Designing a nanobody against a bacterial ribonuclease P protein

How does a binder fit a surface where long, positively charged side chains lie beside nonpolar valines and stretches of β-strand? Burying nonpolar groups is generally favorable, but charges and backbone groups that give up water need new partners. This is the problem posed by a site on the ribonuclease P protein component of a Clostridiales bacterium.

Target sequence: MRWPFLSSNPFHQTLSGGKWLDKKHRLRKNRDFQYTYKKGRSLGHPLLVIVFRKTRRPETRVGFSINRKFGKAVERNRIKRQLRAITGSRIRQIKQGFDIIFVVRRKAKEASYQDLDIAVYHLLKRGRLLGGREE

Starting nanobody: QVQLVESGGGLVQAGGSLRLSCAASGFTDDEDPMAWFRRAPGKEREFVAYIWELLGITEYTDSVKGRFTISRDHAKNTVSLQMNSLRPEDTAVYYCAKMDIDSPPNTVYWGQGTRVTVSA

Every structure and binding outcome here is a computational prediction, not a measurement. Residues are numbered sequentially along each chain, without an antibody numbering scheme. Each round mutates the parent sequence, meaning the best binder so far.

1. Q: In the binder's CDR2 loop, Leu54 rests against target Val49, Val103 and Arg105. Does Leu54Phe gain or lose affinity?
A: It loses a great deal of predicted affinity, so Leu54 stays. No reliable binding pose emerges, perhaps because a rigid ring cannot fit where leucine does.

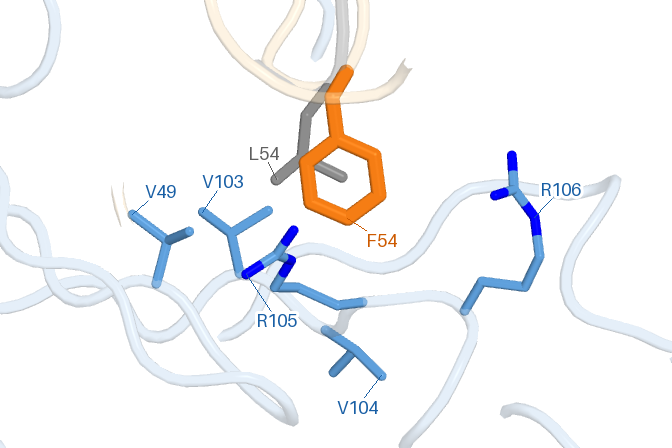
Leu54Phe overlaid on the parent's pose, with the old side chain gray, the new one orange, and target residues including Val49, Val103 and Arg105 blue. Throughout, dashed lines are the polar contacts of just the one model drawn; the description keeps to bonds found in a majority of the models.

2. Q: Glu31 in CDR1 lies along target Arg105, forms a salt bridge with it and hydrogen-bonds to the target's Arg106 backbone. What consequence does Glu31Arg have?
A: Modelled binding becomes much weaker, and the mutation is dropped. The binder cannot be placed with confidence, probably because charge reversal turns attraction into repulsion.

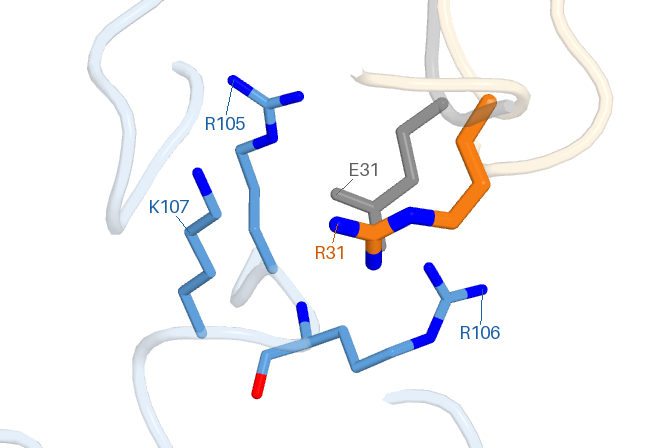
Glu31Arg overlaid on the parent's pose, beside target Arg105, Arg106 and Lys107.

3. Q: Asp30 in CDR1 pairs with target Arg106, and Ile57 in CDR2 touches target Tyr37. Do Asp30Trp and Ile57Met together weaken or strengthen the grip?
A: Neither; the predicted grip is essentially unchanged, and the parent sequence stays. In a shifted pose, Trp30 meets target Asn67 and Lys69, while Met57 keeps the Tyr37 contact. New packing may offset the lost salt bridge, but the two mutations' effects cannot be separated.

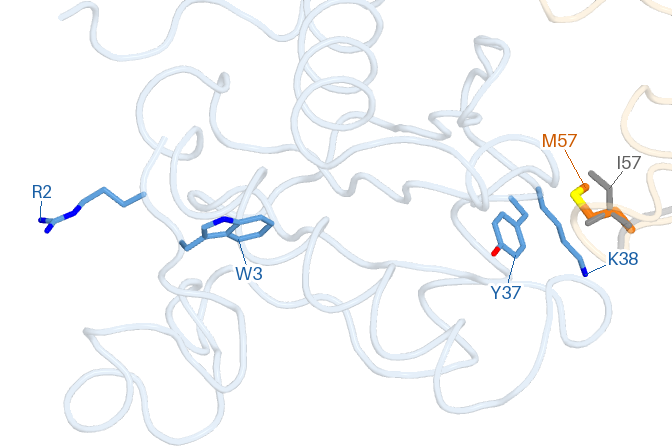
Ile57Met with target Trp3, Tyr37 and Lys38.

4. Q: Binder Glu31 engages target Arg105 and Arg106, while Leu55 in CDR2 nestles against target Tyr37, Val51 and Val103. Is Glu31Lys with Leu55Gly expected to enhance or reduce affinity?
A: It is expected to reduce affinity sharply, and neither mutation is kept. No credible pose remains. Charge reversal, lost nonpolar packing or both could be responsible.

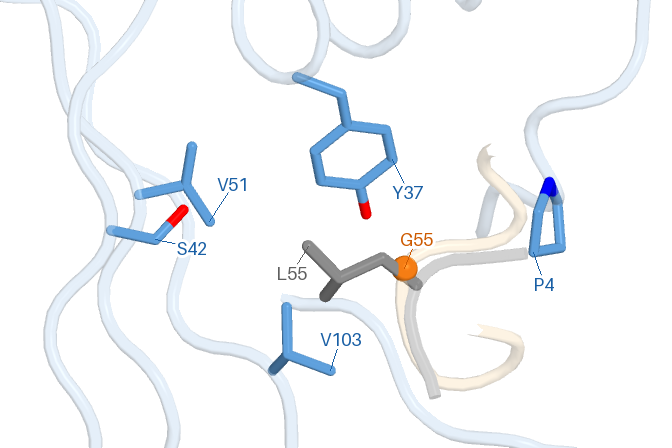
Leu55Gly overlaid on the parent's pose, near target Tyr37, Val51 and Val103.

5. Q: Trp52 in CDR2 lies against target Ser42 and Val49. Does Trp52Asn gain or lose affinity?
A: Computed affinity falls steeply, so Trp52 stays. The pose becomes uncertain, suggesting that a small polar amide cannot replace the broad indole surface.

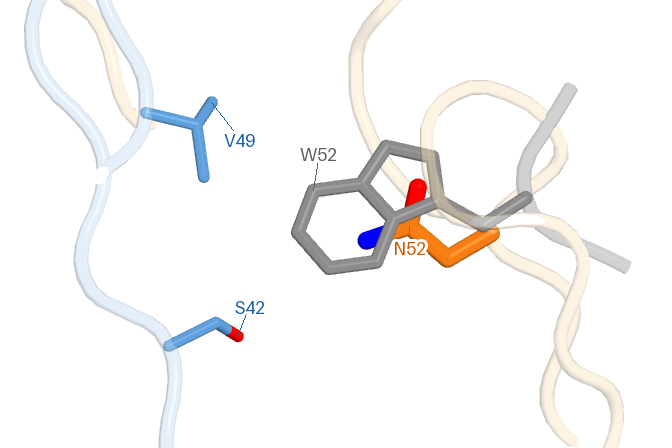
Trp52Asn with target Ser42 and Val49.

6. Q: Glu59 in CDR2 only grazes target Lys38. What does Glu59Gln do to binding?
A: Predicted binding becomes weaker, and Glu59 is retained. Glutamine also grazes Lys38, but the pose moves and binder Leu55 loses contact with target Val51. The negative charge may help at a distance, though the direct contacts do not explain the result.

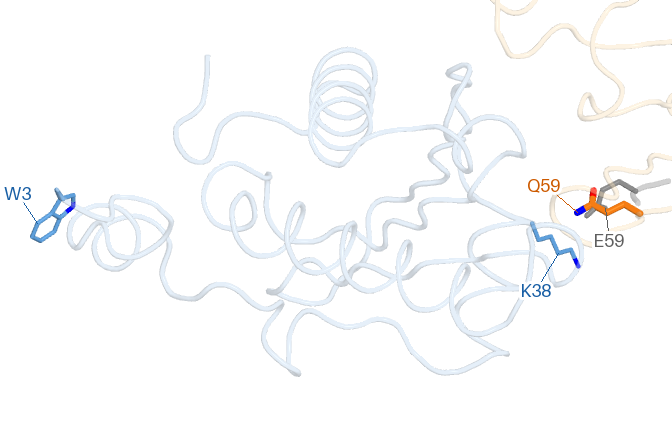
Glu59Gln with target Trp3 and Lys38.

7. Q: Met99 in CDR3 has no lasting contact with the target. Does Met99Arg weaken or strengthen the grip?
A: It strengthens the modelled grip and enters the parent sequence. Arg99 hydrogen-bonds to target Ser42, the pose adjusts, and binder Ile101 trades packing against target Gly44 for Arg105. The new hydrogen bond plausibly gives the loop another anchor.

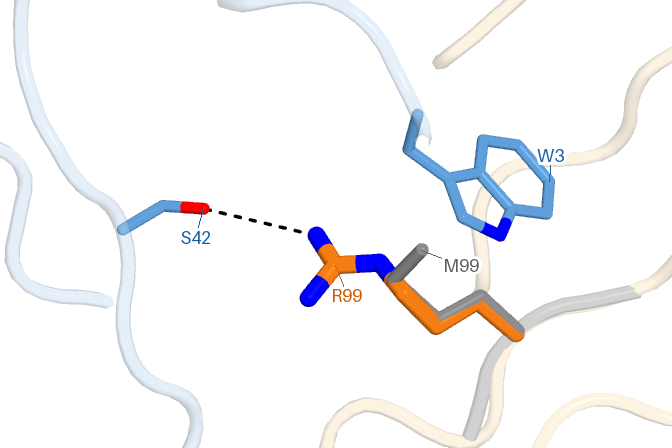
Met99Arg near target Trp3 and Ser42, with the earlier binder overlaid on the new pose.

8. Q: Asp102 in CDR3 forms a salt bridge with target Arg105. Is Asp102Glu expected to enhance or reduce affinity?
A: It is expected to enhance affinity and is carried forward. Glu102 keeps the bridge and also touches target His45 and Pro46, while binder Ile101 returns from Arg105 to Gly44. The extra methylene probably supplies reach and packing surface at the same charge.

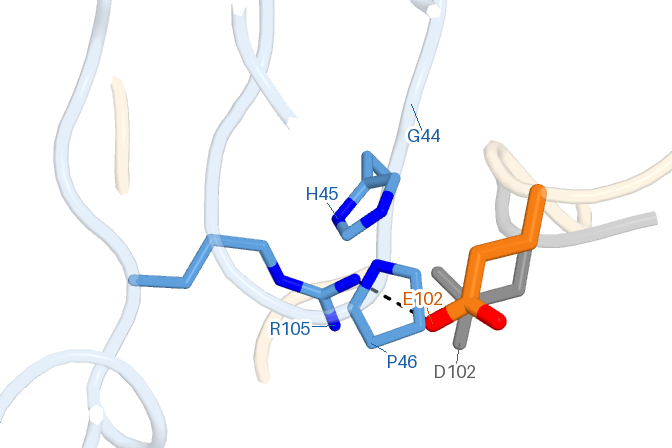
Asp102Glu with target His45, Pro46 and Arg105.

9. Q: Binder Glu102 now contacts target His45, Pro46 and Arg105. Does Glu102Asn gain or lose affinity?
A: It loses predicted affinity, so Glu102 stays. Asn102 makes only a hydrogen bond to Arg105, which binder Ile101 also touches again. The shorter, neutral side chain apparently cannot make up for the lost salt bridge and packing.

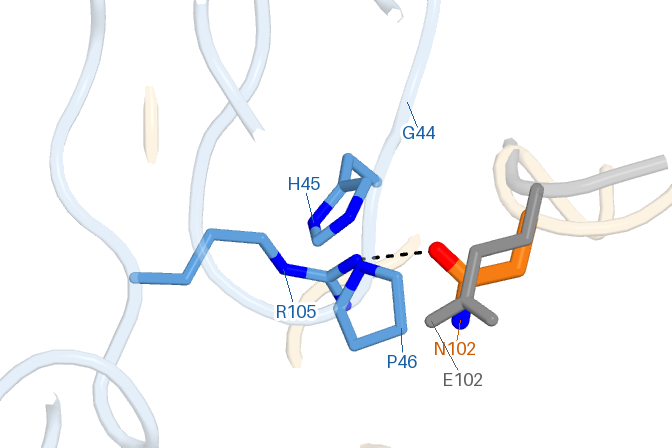
Glu102Asn with target His45, Pro46 and Arg105.

10. Q: In the current parent sequence, Leu54 sits against target Val103. What consequence does Leu54Tyr have?
A: Computed binding becomes far weaker, and leucine is retained. As with phenylalanine, no dependable pose appears, which suggests too little room for an aromatic ring.

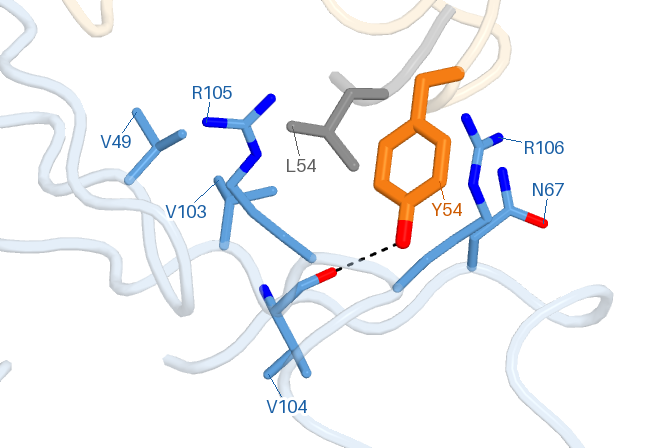
Leu54Tyr with target Val49, Val103 and Arg105.

11. Q: Ile101 in CDR3 touches target Gly44, and their backbones share a hydrogen bond. Does Ile101Asp weaken or strengthen the grip?
A: It strengthens the predicted grip and is adopted. Asp101 still touches Gly44, but its backbone now bonds to target His45, which binder Glu102 leaves. Salt bridges form from binder Asp32 to target Arg105 and from Glu102 to target Lys107, and binder Pro104 meets target Arg126. The benefit likely comes from this wider rearrangement, perhaps aided by added negative charge near a basic surface.

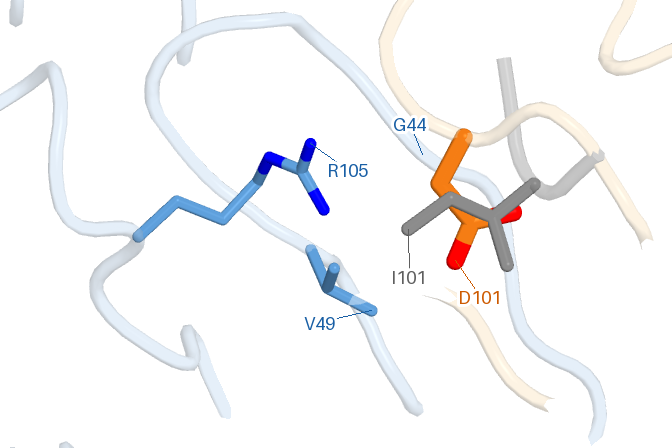
Ile101Asp with target Gly44, Val49 and Arg105.

12. Q: Binder Asp30 pairs with target Arg106, and Pro105 in CDR3 brushes target Arg126. Is Asp30Tyr with Pro105Gly expected to enhance or reduce affinity?
A: It is expected to enhance affinity, and both mutations are kept. Tyr30 only skims target Lys69 and Arg106, as Gly105 does Arg126. Binder Glu31 gains a backbone hydrogen bond to target Arg105, and binder Glu102 settles against target Lys107. Binder Asp29 loses its bridge to Arg105, and binder Pro104 leaves Arg126. The loops may seat better, but neither mutation can be credited alone.

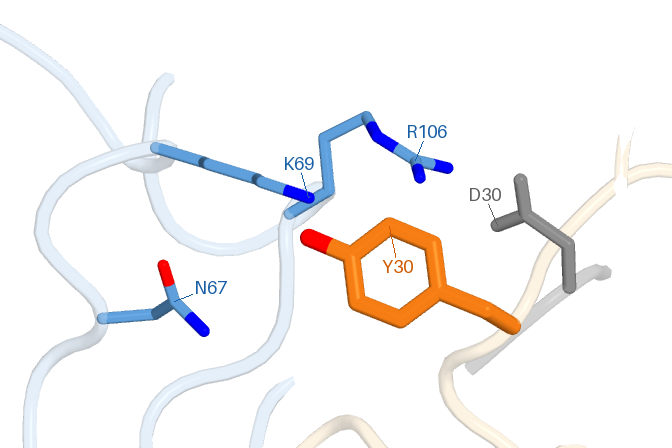
Asp30Tyr with target Asn67, Lys69 and Arg106.

13. Q: Binder Glu31 holds target Arg105 and Arg106, while binder Asp101 meets target Gly44 and His45. Does Glu31Asp with Asp101Val gain or lose affinity?
A: The pair loses much predicted affinity and is discarded. Asp31 keeps only the Arg105 salt bridge, and Val101 touches Gly44 and moves the backbone bond back there. Binder Asp29 regains Arg105, but binder Arg99 loses the target's Ser42 backbone, and binder Glu102 loses target Lys107. Shorter reach at 31 and lost charge at 101 may both contribute.

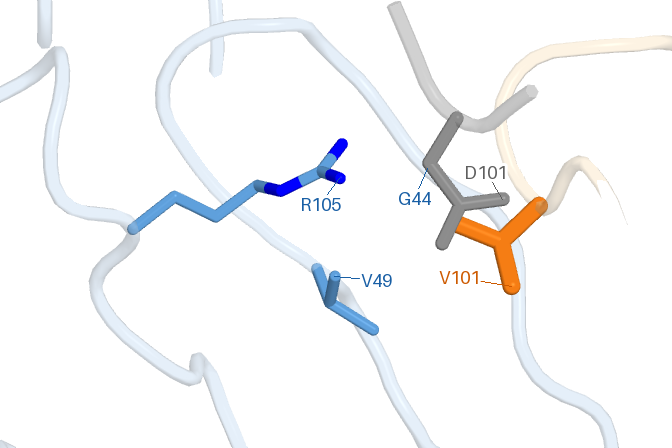
Asp101Val with target Gly44, Val49 and Arg105.

14. Q: Asn106 in CDR3 touches target Gly44 and hydrogen-bonds to its backbone and to target Arg126. What does Asn106Asp do to binding?
A: Modelled binding becomes much weaker, so Asn106 stays. No trustworthy pose is found. Although an acid might seem suited to Arg126, the amide probably donates a hydrogen bond to Gly44 that aspartate cannot supply.

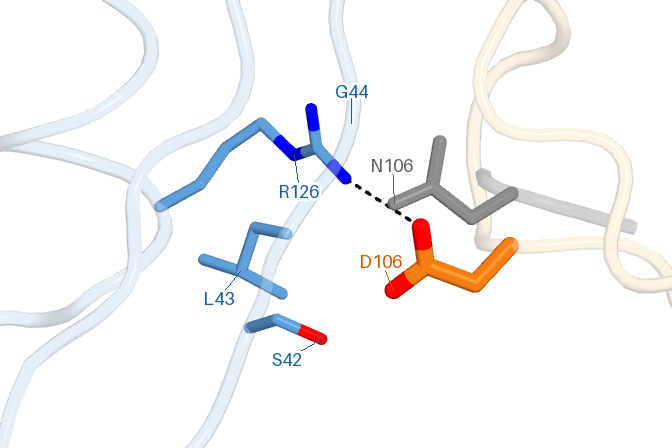
Asn106Asp with target Leu43, Gly44 and Arg126.

15. Q: Binder Glu102 bridges target Arg105 and Lys107 and lies against Lys107 and target Pro46. Does Glu102Ser weaken or strengthen the grip?
A: It greatly weakens the predicted grip and is dropped. Ser102 hardly reaches target His45, Pro46 and Arg105. The pose moves, and binder Glu31, Arg99 and Asn106 each lose a contact, suggesting that the long acid steadies the wider interface.

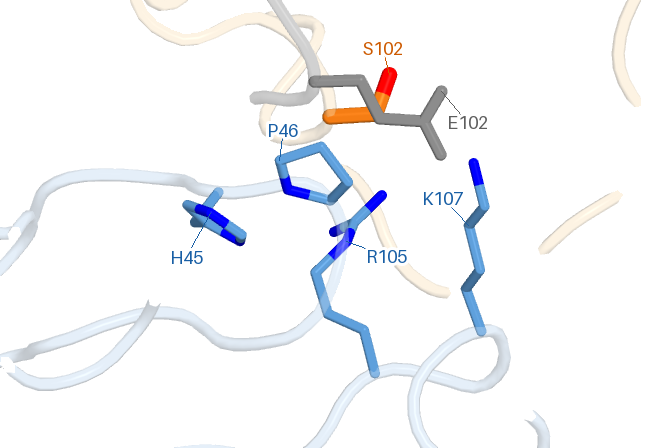
Glu102Ser with target His45, Pro46, Arg105 and Lys107.

The best design carries Asp30Tyr, Met99Arg, Ile101Asp, Asp102Glu and Pro105Gly. It has a confidently modelled interface and is predicted to bind far better than the starting nanobody.

Final sequence: QVQLVESGGGLVQAGGSLRLSCAASGFTDYEDPMAWFRRAPGKEREFVAYIWELLGITEYTDSVKGRFTISRDHAKNTVSLQMNSLRPEDTAVYYCAKRDDESPGNTVYWGQGTRVTVSA

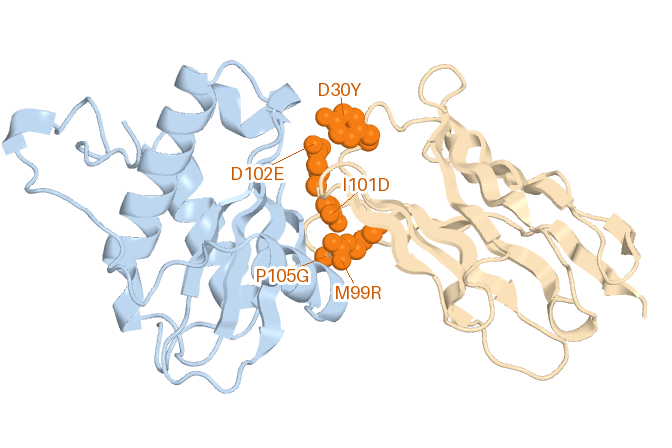
The final complex, with the target pale blue, the binder pale orange and side chains that differ from the start as orange spheres.

The predictions favor acids at binder positions 31, 32 and 102 around target Arg105, with glutamate at 31 and at 102, where it also reaches target Lys107. They favor nonpolar packing from binder Trp52, Leu54, Leu55 and Ile57 across target Tyr37, Val49 and Val103. Along the target strand from Ser42 to His45, they favor hydrogen bonds from binder Arg99, Asn106 and the Asp101 backbone. Binder positions 30 and 57 appear more tolerant, though they change only in paired mutations.

In the binder, the predictions argue against positive charge at 31, aromatic rings at 54, a small polar residue at 52, neutralizing Glu59 and short neutral residues at 102. Glycine at 55 is suspect but never tested alone. Even on this basic target, charge should follow the local partner: the models prefer arginine to methionine at 99, and a neutral amide to an acid at 106.